# Nanobody substitutions against a Robiginitomaculum toxin

The target is a toxin from Robiginitomaculum sp., possibly a single domain of it.

Target sequence: MVLNLKISDYAKSQIKGIADYGRKHWGELQSDEYVNDLFGVLEMLQQYPNAGRLFEYDWAHFVNEKIYLFPNNSHQIFYLVSENAVEIIAIGGSWQLPENVLP

Starting nanobody, numbered sequentially along the chain: DVQLVESGGGLVQAGGSLGLSCAASGTIAKYNEMGWYRQAPGKQREMVATSNTSGYIEYADSAKGRFTISRDNAKNTVYLQMNSLKPEDTAVYYCNYEPLGGAAAGAEYWGQGTQVTVSS

Computed backbone of the complex, before any changes:
């Protein structure tokens, strides 16, 4: 069964930032391709929600929640898994510390 | 660019039903979210229901159990079936479209709004 994909408002703003950065530095075509590939990874997580590794620190906004982390190219994807959805809670640079990416 | 065409508003007695529709046309992003918001006189605009292209649906507490959002991805159209209407549901209902990818990612597109009036 494929879970639904929820994207938090916080993660939506981060995706916009990724797209804007790409447009400015690579041009529209390459930025669109990168963002489409990113969504391809999100779709893969819908099918394989356990593909990421467990992020083992408690986080103030997600107490008692299992946060998963999946690396993607130069970014890292943080997400939660429920019975009916994968929720993308943050996306940031792979070089960033989680506390600088998570809400 | 994107245009939104809303329909289905009107006047109805309390306890009645109305169906709203909103068709998006133009350059539609493959990954997007559409939904319904409403604004009553003197109040801020609030979310009623949203649906994304993967099938994830969210309802405001005030809509749960009475309203149903549905989506036709082939027509880029979102529907809101409103049952058991109350005078408190009186508002202008706005369609929202948000591309989640592409050059316009994060942009917000709004319909002109359709009036729903529920008399007691």
């Amino acid at each position: 069964m494929v879970l639904n994909l929820k994207i938090s408002d916080y993660a939506k703003s981060q995706i916009k930032g990724i797209a804007d950065y790409g447009r400015k530095h690579w041009g529209e075509l390459q930025s669109d391709e990168y963002v489409n590939d990113l969504f391809g990874v999100l779709e893969m997580l819908q099918q394989y929600p356990n593909a990421g590794r467990l992020f083992e620190y408690d986080w103030a906004h997600f107490v008692n929640e299992k946060i998963y982390l999946f690396p993607n190219n130069s970014h890292q994807i943080f997400y939660l898994v429920s019975e009916n959805a994968v929720e993308i809670i943050a996306i940031g640079g792979s070089w960033q510390l989680p506390e600088n990416v998570l809400p | 660019d994107v245009q939104l065409v809303e329909s289905g508003g009107g006047l109805v007695q309390a306890g009645g039903s109305l169906g709203l529709s909103c068709a998006a046309s133009g350059t539609i992003a493959k990954y997007n979210e559409m939904g319904w918001y409403r604004q009553a006189p003197g109040k801020q605009r609030e979310m009623v229901a949203t649906s994304n292209t993967s099938g994830y649906i969210e309802y405001a507490d005030s809509a749960k159990g009475r309203f149903t959002i549905s989506r036709d991805n082939a027509k880029n159209t979102v529907y809101l079936q409103m049952n058991s209407l109350k005078p408190e549901d009186t508002a202008v209902y706005y369609c929202n479209y948000e591309p989640l990818g592409g050059a316009a990612a994060g942009a917000e597109y709004w319909g002109q709004g359709t009036q729903v009036t529920v008399s007691s």

Every structure and outcome here comes from computational prediction of the binding interface, and none from measurement.

## E58P

Q: The nanobody's Glu58, in CDR2, only grazes the target's Lys6. What does E58P do?

A: It is predicted to impair binding, so the starting design remains the incumbent. Pro58 makes no lasting contact. Nearby, the nanobody's Ser54 trades a hydrogen bond to the target's Leu5 backbone for one to Gln46, and its Tyr56 leaves the target's Ala85. Proline probably distorts this stretch of CDR2.

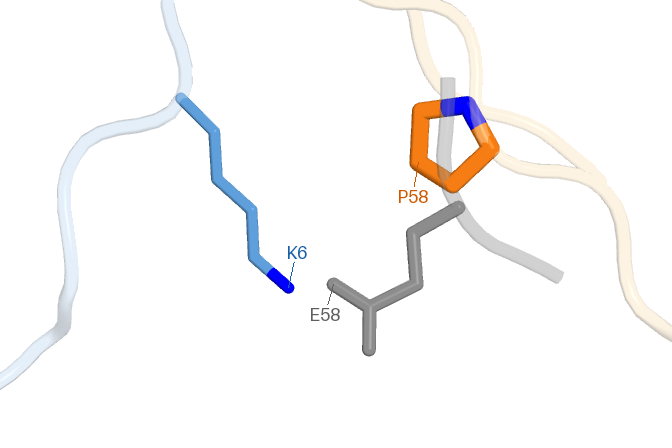
E58P beside the target's Lys6, with the old side chain in gray, the new one in orange and target residues in blue. Each close-up shows one of several predicted models, with close polar atoms joined by dashes; only those that persist from model to model count as bonds in the text.

## E98Y

Q: In CDR3, Glu98 forms a salt bridge with the target's Lys12. How does E98Y fare?

A: Predicted binding improves, and this mutant becomes the incumbent. Tyr98 lies against Lys12, and the nanobody's Leu100 gains contact with the target's Ile7. The nanobody's Glu33 already pairs with that lysine, so a ring along its hydrocarbon stem may be worth more than another negative charge.

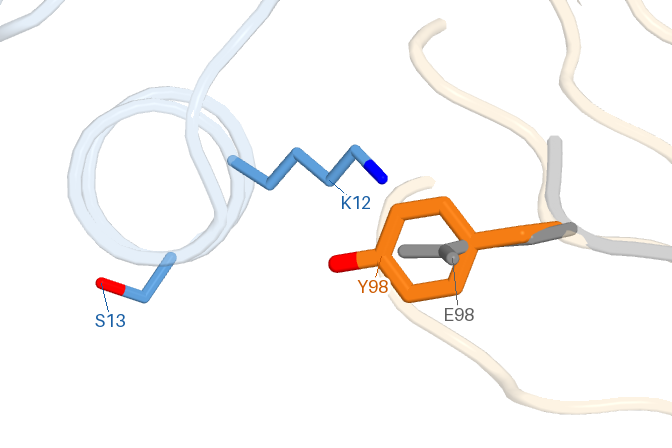
E98Y with the target's Lys12 and Ser13.

## Y31F

Q: Tyr31 in CDR1 rests against the target's Phe39 and Glu43 and hydrogen-bonds to the latter. What happens when Y31F removes its hydroxyl?

A: The substitution is predicted to improve binding and is carried forward. Phe31 keeps the packing against both residues without the hydrogen bond. That bond may not have repaid the cost of taking the hydroxyl out of water.

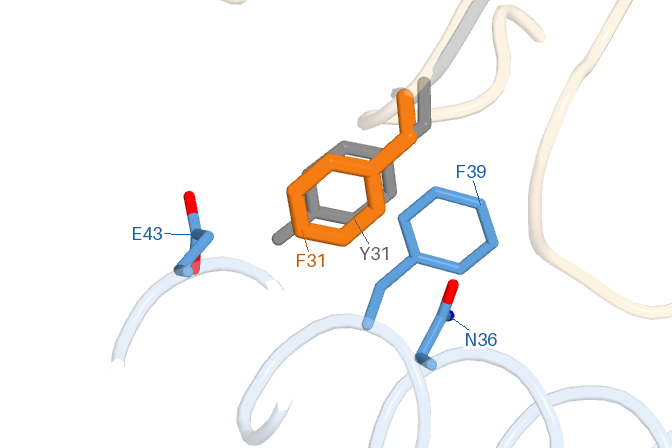
Y31F with the target's Asn36, Phe39 and Glu43.

## S54A

Q: Ser54 in CDR2 touches the target's Leu5 and hydrogen-bonds to its backbone. What comes of S54A?

A: This mutant is predicted to impair binding and is dropped. Ala54 still touches Leu5, and its backbone hydrogen-bonds to the target's Leu5 backbone and Gln46. However, CDR3 loses contacts with the target's Ile7, Arg23 and Asn36. A methyl group may offer too little packing to replace the hydroxyl, though the link to CDR3 is unclear.

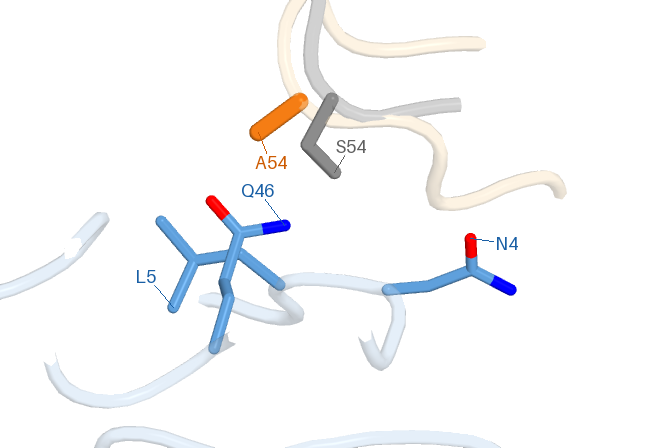
S54A with the target's Asn4, Leu5 and Gln46.

## E33P

Q: Glu33 in CDR1 makes a salt bridge to the target's Lys12. What is the effect of E33P?

A: It is predicted to impair binding severely, and Glu33 stays. The mutant cannot be placed on the target with any confidence. Proline removes both the charge and a backbone NH while restricting the chain, so the lost salt bridge, a distorted nanobody or both could be responsible.

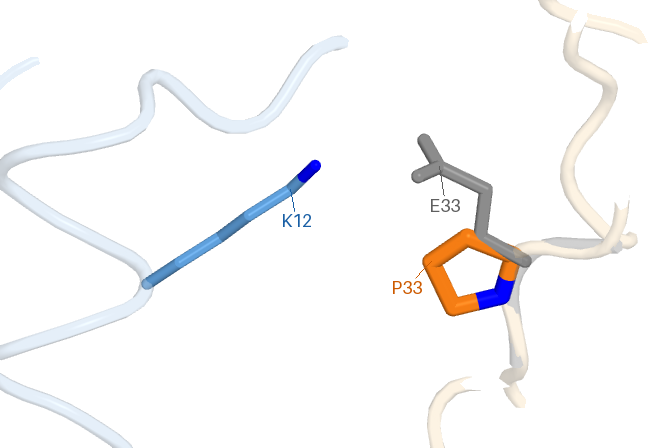
E33P laid onto the earlier design's pose, with the target's Lys12.

## A103V

Q: Ala103 in CDR3 nestles among the target's Arg23, Glu28, Ser31 and Asp32, with backbone hydrogen bonds to Arg23 and Asp32. How does A103V compare?

A: Valine is predicted to impair binding, so the incumbent stands. Val103 keeps only the bond to Arg23 and the contact with Glu28. The nanobody's Gly102 switches its backbone bond from the target's Asn36 to Arg23, and its Leu100 leaves the target's Ile7. Branching so near the backbone probably unseats the loop.

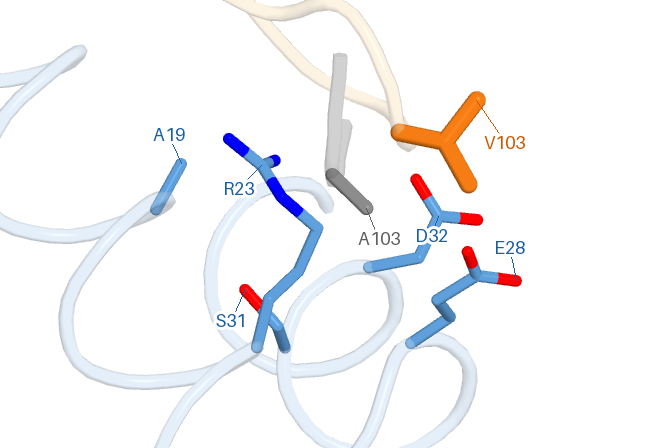
A103V with the target's Ala19, Arg23, Glu28, Ser31 and Asp32.

## F31K

Q: The incumbent's Phe31 leans on the target's Phe39 and Glu43. What does a positive charge do in F31K?

A: Predicted binding is about the same, and Phe31 is retained. Lys31 forms a salt bridge with Glu43, but the pose shifts. The nanobody's Asn52 and Ser54 let go of the target's Leu5, while its Tyr37 and Glu58 reach the target's Asp9 and Lys6, respectively. The gains and losses appear to cancel.

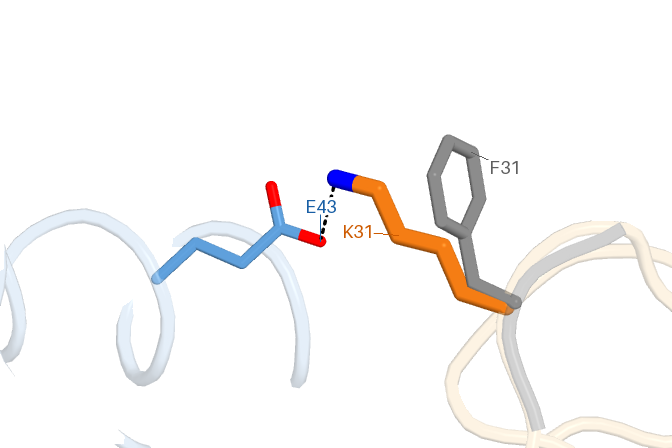
F31K with the target's Glu43, showing the old binder laid onto the new pose.

## S54L

Q: Ser54 still contacts the target's Leu5 and bonds to its backbone. What follows from S54L?

A: Leucine is predicted to improve binding, giving a new incumbent. Leu54 makes the same backbone hydrogen bonds that alanine did, and its side chain lies against the target's Leu5, Phe39 and Gln46. The likely benefit is covering a largely hydrophobic patch that the smaller residues could not span.

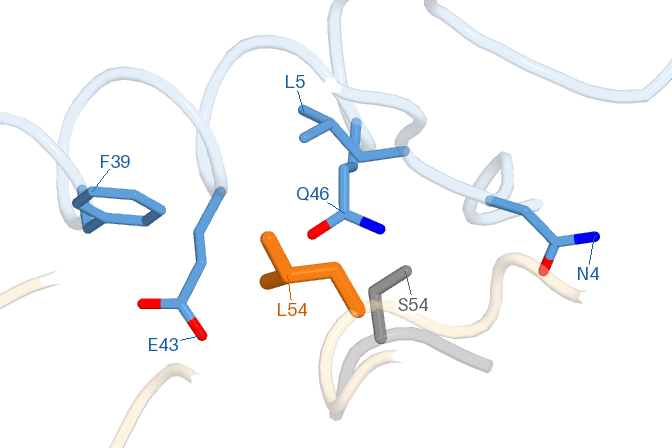
S54L with the target's Asn4, Leu5, Phe39, Glu43 and Gln46.

## P99V

Q: Pro99 in CDR3 has no persistent contact with the target. What does P99V do?

A: The mutant is predicted to improve binding and takes over as the incumbent. Val99 has no persistent contact either, so the contacts do not explain the gain. Releasing proline's constraint might help the neighboring Tyr98 and Leu100 settle.

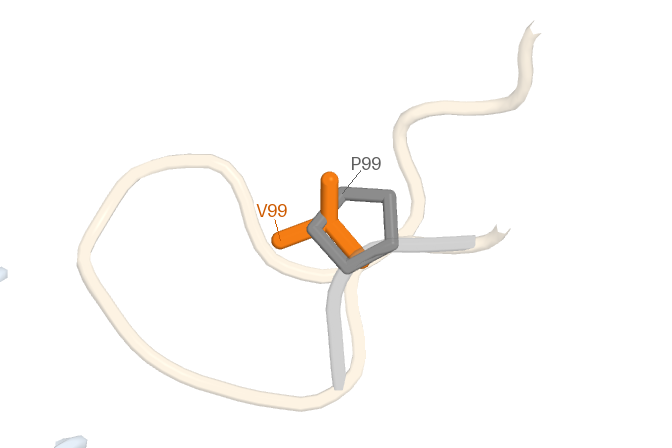
P99V, with no target residue close enough to be drawn.

## L54Y

Q: Leu54 touches the target's Leu5, Phe39 and Gln46, with backbone hydrogen bonds to Leu5 and Gln46. How does L54Y turn out?

A: Tyrosine is predicted to impair binding, and leucine stays. Tyr54 covers the same patch, and also touches and hydrogen-bonds to the target's Glu43, but the backbone bonds disappear. Accommodating its hydroxyl may pull the nanobody's backbone out of line.

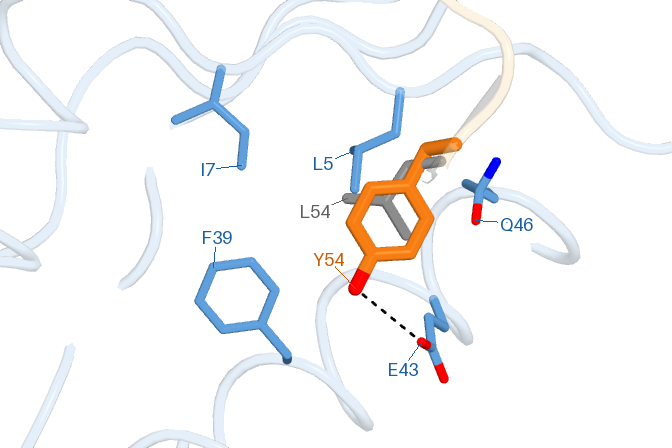
L54Y with the target's Leu5, Ile7, Phe39, Glu43 and Gln46.

## L54F

Q: With Leu54 again set against the target's Leu5, Phe39 and Gln46, what does L54F bring?

A: Predicted binding hardly changes, so the incumbent holds. Phe54 preserves the backbone bonds and extends the packing to the target's Leu42 and Glu43, while the nanobody's Gly55 gains a backbone bond to the target's Asn4. A ring therefore seems to fit, which points to the hydroxyl as tyrosine's problem.

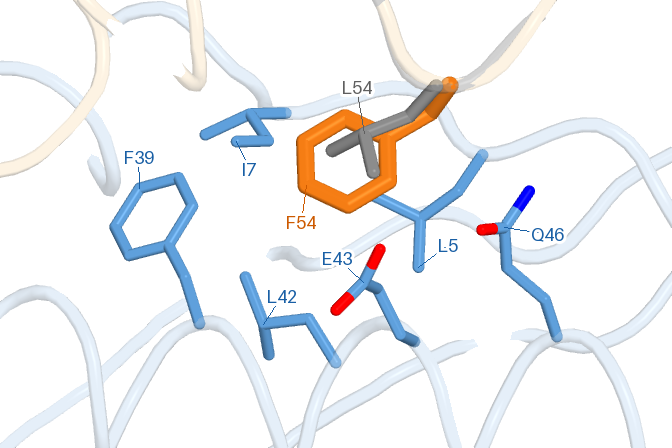
L54F with the target's Leu5, Ile7, Phe39, Leu42, Glu43 and Gln46.

## A103F

Q: Ala103 sits against the target's Arg23, Glu28, Ser31 and Asp32. What happens when A103F puts a ring there?

A: The prediction for binding is essentially unchanged, and alanine remains. Phe103 keeps all of those contacts, including the backbone bonds to Arg23 and Asp32. Since it is larger than valine, size alone is unlikely to explain the cost of A103V.

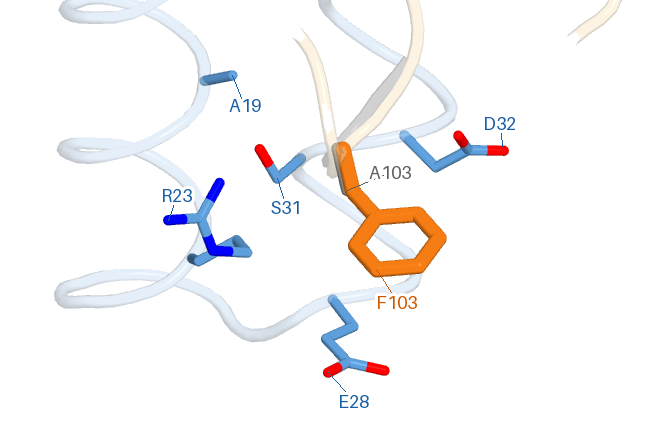
A103F with the target's Ala19, Arg23, Glu28, Ser31 and Asp32.

## Y56F

Q: Tyr56 in CDR2 lies across the target's Asn4, Leu5, Lys6 and Ala85. What is the result of Y56F?

A: This substitution is predicted to be neutral for binding and is not adopted. Phe56 touches the same strand residues, suggesting that the hydroxyl contributes little.

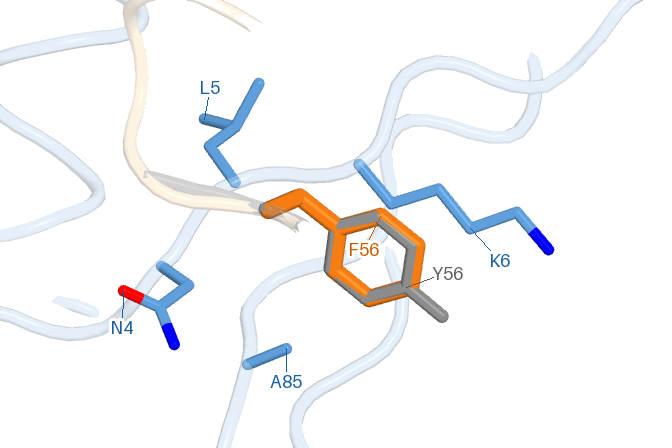
Y56F with the target's Asn4, Leu5, Lys6 and Ala85.

## G106L

Q: Gly106 in CDR3 just brushes the target's Lys16. How does the mutant G106L do?

A: It is predicted to impair binding and is set aside. Leu106 reaches the target's Lys12 and Lys16, but the nanobody's Leu100 and Ala103 lose the target's Ile7 and Glu28, respectively. The loop may need glycine's small size or flexibility to seat its other residues.

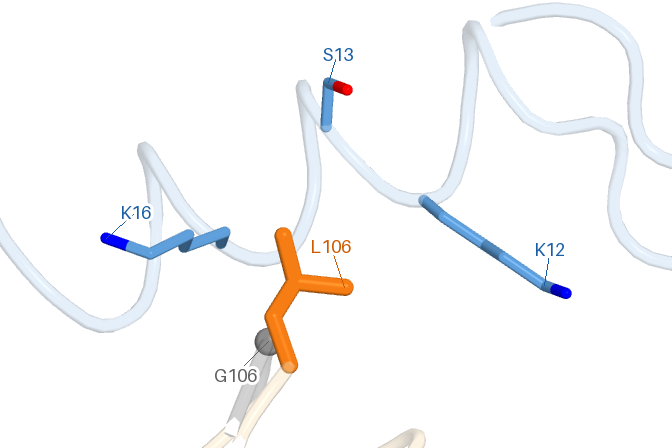
G106L with the target's Lys12, Ser13 and Lys16.

## A103Q

Q: Ala103 bonds through its backbone to the target's Arg23 and Asp32 and also touches Glu28 and Ser31. What about a polar side chain, as in A103Q?

A: Binding is predicted to stay level, leaving the incumbent in place. Gln103 reproduces alanine's contacts, and the nanobody's Gly55 picks up a backbone bond to the target's Asn4. Like phenylalanine, glutamine is unbranched at its first side-chain carbon, which may be what preserves the loop's fit.

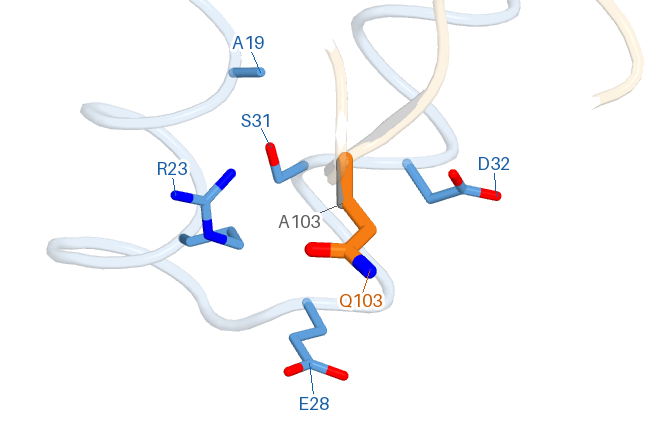
A103Q with the target's Ala19, Arg23, Glu28, Ser31 and Asp32.

## G55I

Q: Gly55 in CDR2 makes only glancing contact with the target's Asn4. Where does G55I lead?

A: There is no clear change in predicted binding, and glycine is kept. Ile55 settles against Asn4, while the nanobody's Tyr56 loses the target's Ala85. This looks like an even exchange.

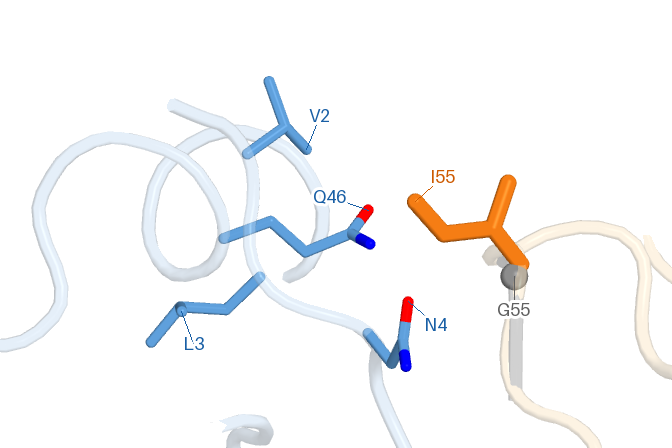
G55I with the target's Val2, Leu3, Asn4 and Gln46.

## Y56L

Q: The ring of Tyr56 spans the target's Asn4, Leu5, Lys6 and Ala85. How does Y56L compare?

A: The two are predicted to bind about equally, so tyrosine stays. Leu56 touches only Asn4 and Lys6, and the nanobody's Leu100 loses the target's Ile7. Partial coverage of this strand seems sufficient, even without a ring.

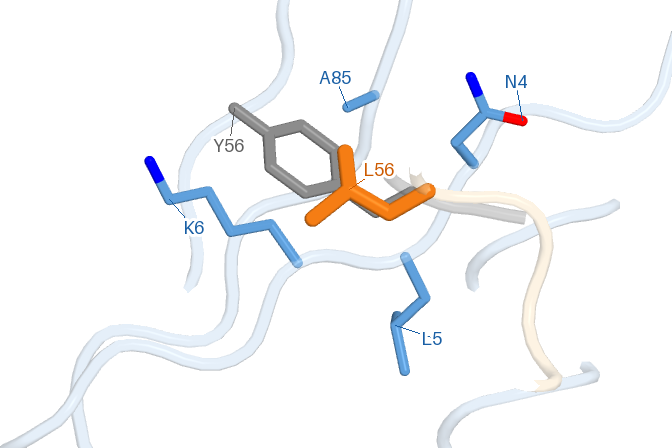
Y56L with the target's Asn4, Leu5, Lys6 and Ala85.

## G101T

Q: Gly101 in CDR3 skims the target's Val35, Asn36 and Phe39. What does G101T change?

A: Predicted binding is much as before, and the substitution is not carried forward. Thr101 hydrogen-bonds to Asn36 and the Val35 backbone and rests against Phe39. These bonds may merely replace ones that the same groups made with water.

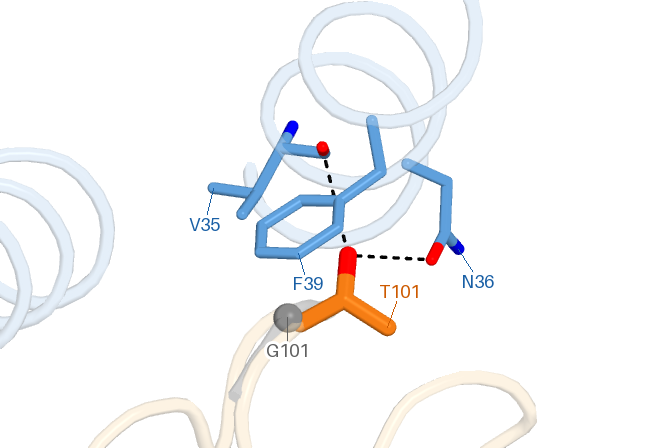
G101T with the target's Val35, Asn36 and Phe39.

## The resulting design: Y31F+S54L+E98Y+P99V

The best design is predicted to bind far better than the starting nanobody, and its interface is modelled with confidence.

Final sequence: DVQLVESGGGLVQAGGSLGLSCAASGTIAKFNEMGWYRQAPGKQREMVATSNTLGYIEYADSAKGRFTISRDNAKNTVYLQMNSLKPEDTAVYYCNYYVLGGAAAGAEYWGQGTQVTVSS

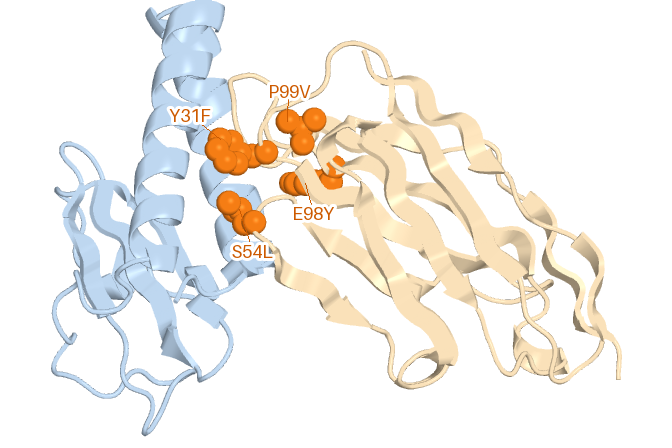
The whole final complex, with the target in pale blue, the nanobody in pale orange and the side chains of Y31F+S54L+E98Y+P99V as orange spheres.

## What this target wants from a binder

The predictions favor hydrophobic cover around the target's Phe39, supplied by the nanobody's Phe31, Leu54 and Leu100. Position 54 does best with leucine or phenylalanine, alongside hydrogen bonds from nanobody residues 52 and 54 to the target's Leu5 backbone. Nanobody position 56 covers the same strand and accepts tyrosine, phenylalanine or leucine.

At the target's Lys12, the favored arrangement is a salt bridge from the nanobody's Glu33, with Tyr98 and Leu100 lying alongside. Valine is preferred to proline at nanobody position 99. Further along CDR3, the backbone of residues 102 and 103 holds the target's Asn36, Arg23 and Asp32, and position 103 accepts alanine, phenylalanine or glutamine.

On the nanobody, the predictions argue against proline at 33 above all, and also against proline at 58, alanine or tyrosine at 54, valine at 103 and leucine at 106. They favor added packing that leaves the backbone hydrogen bonds in place, while extra polar contacts alone bring no predicted gain.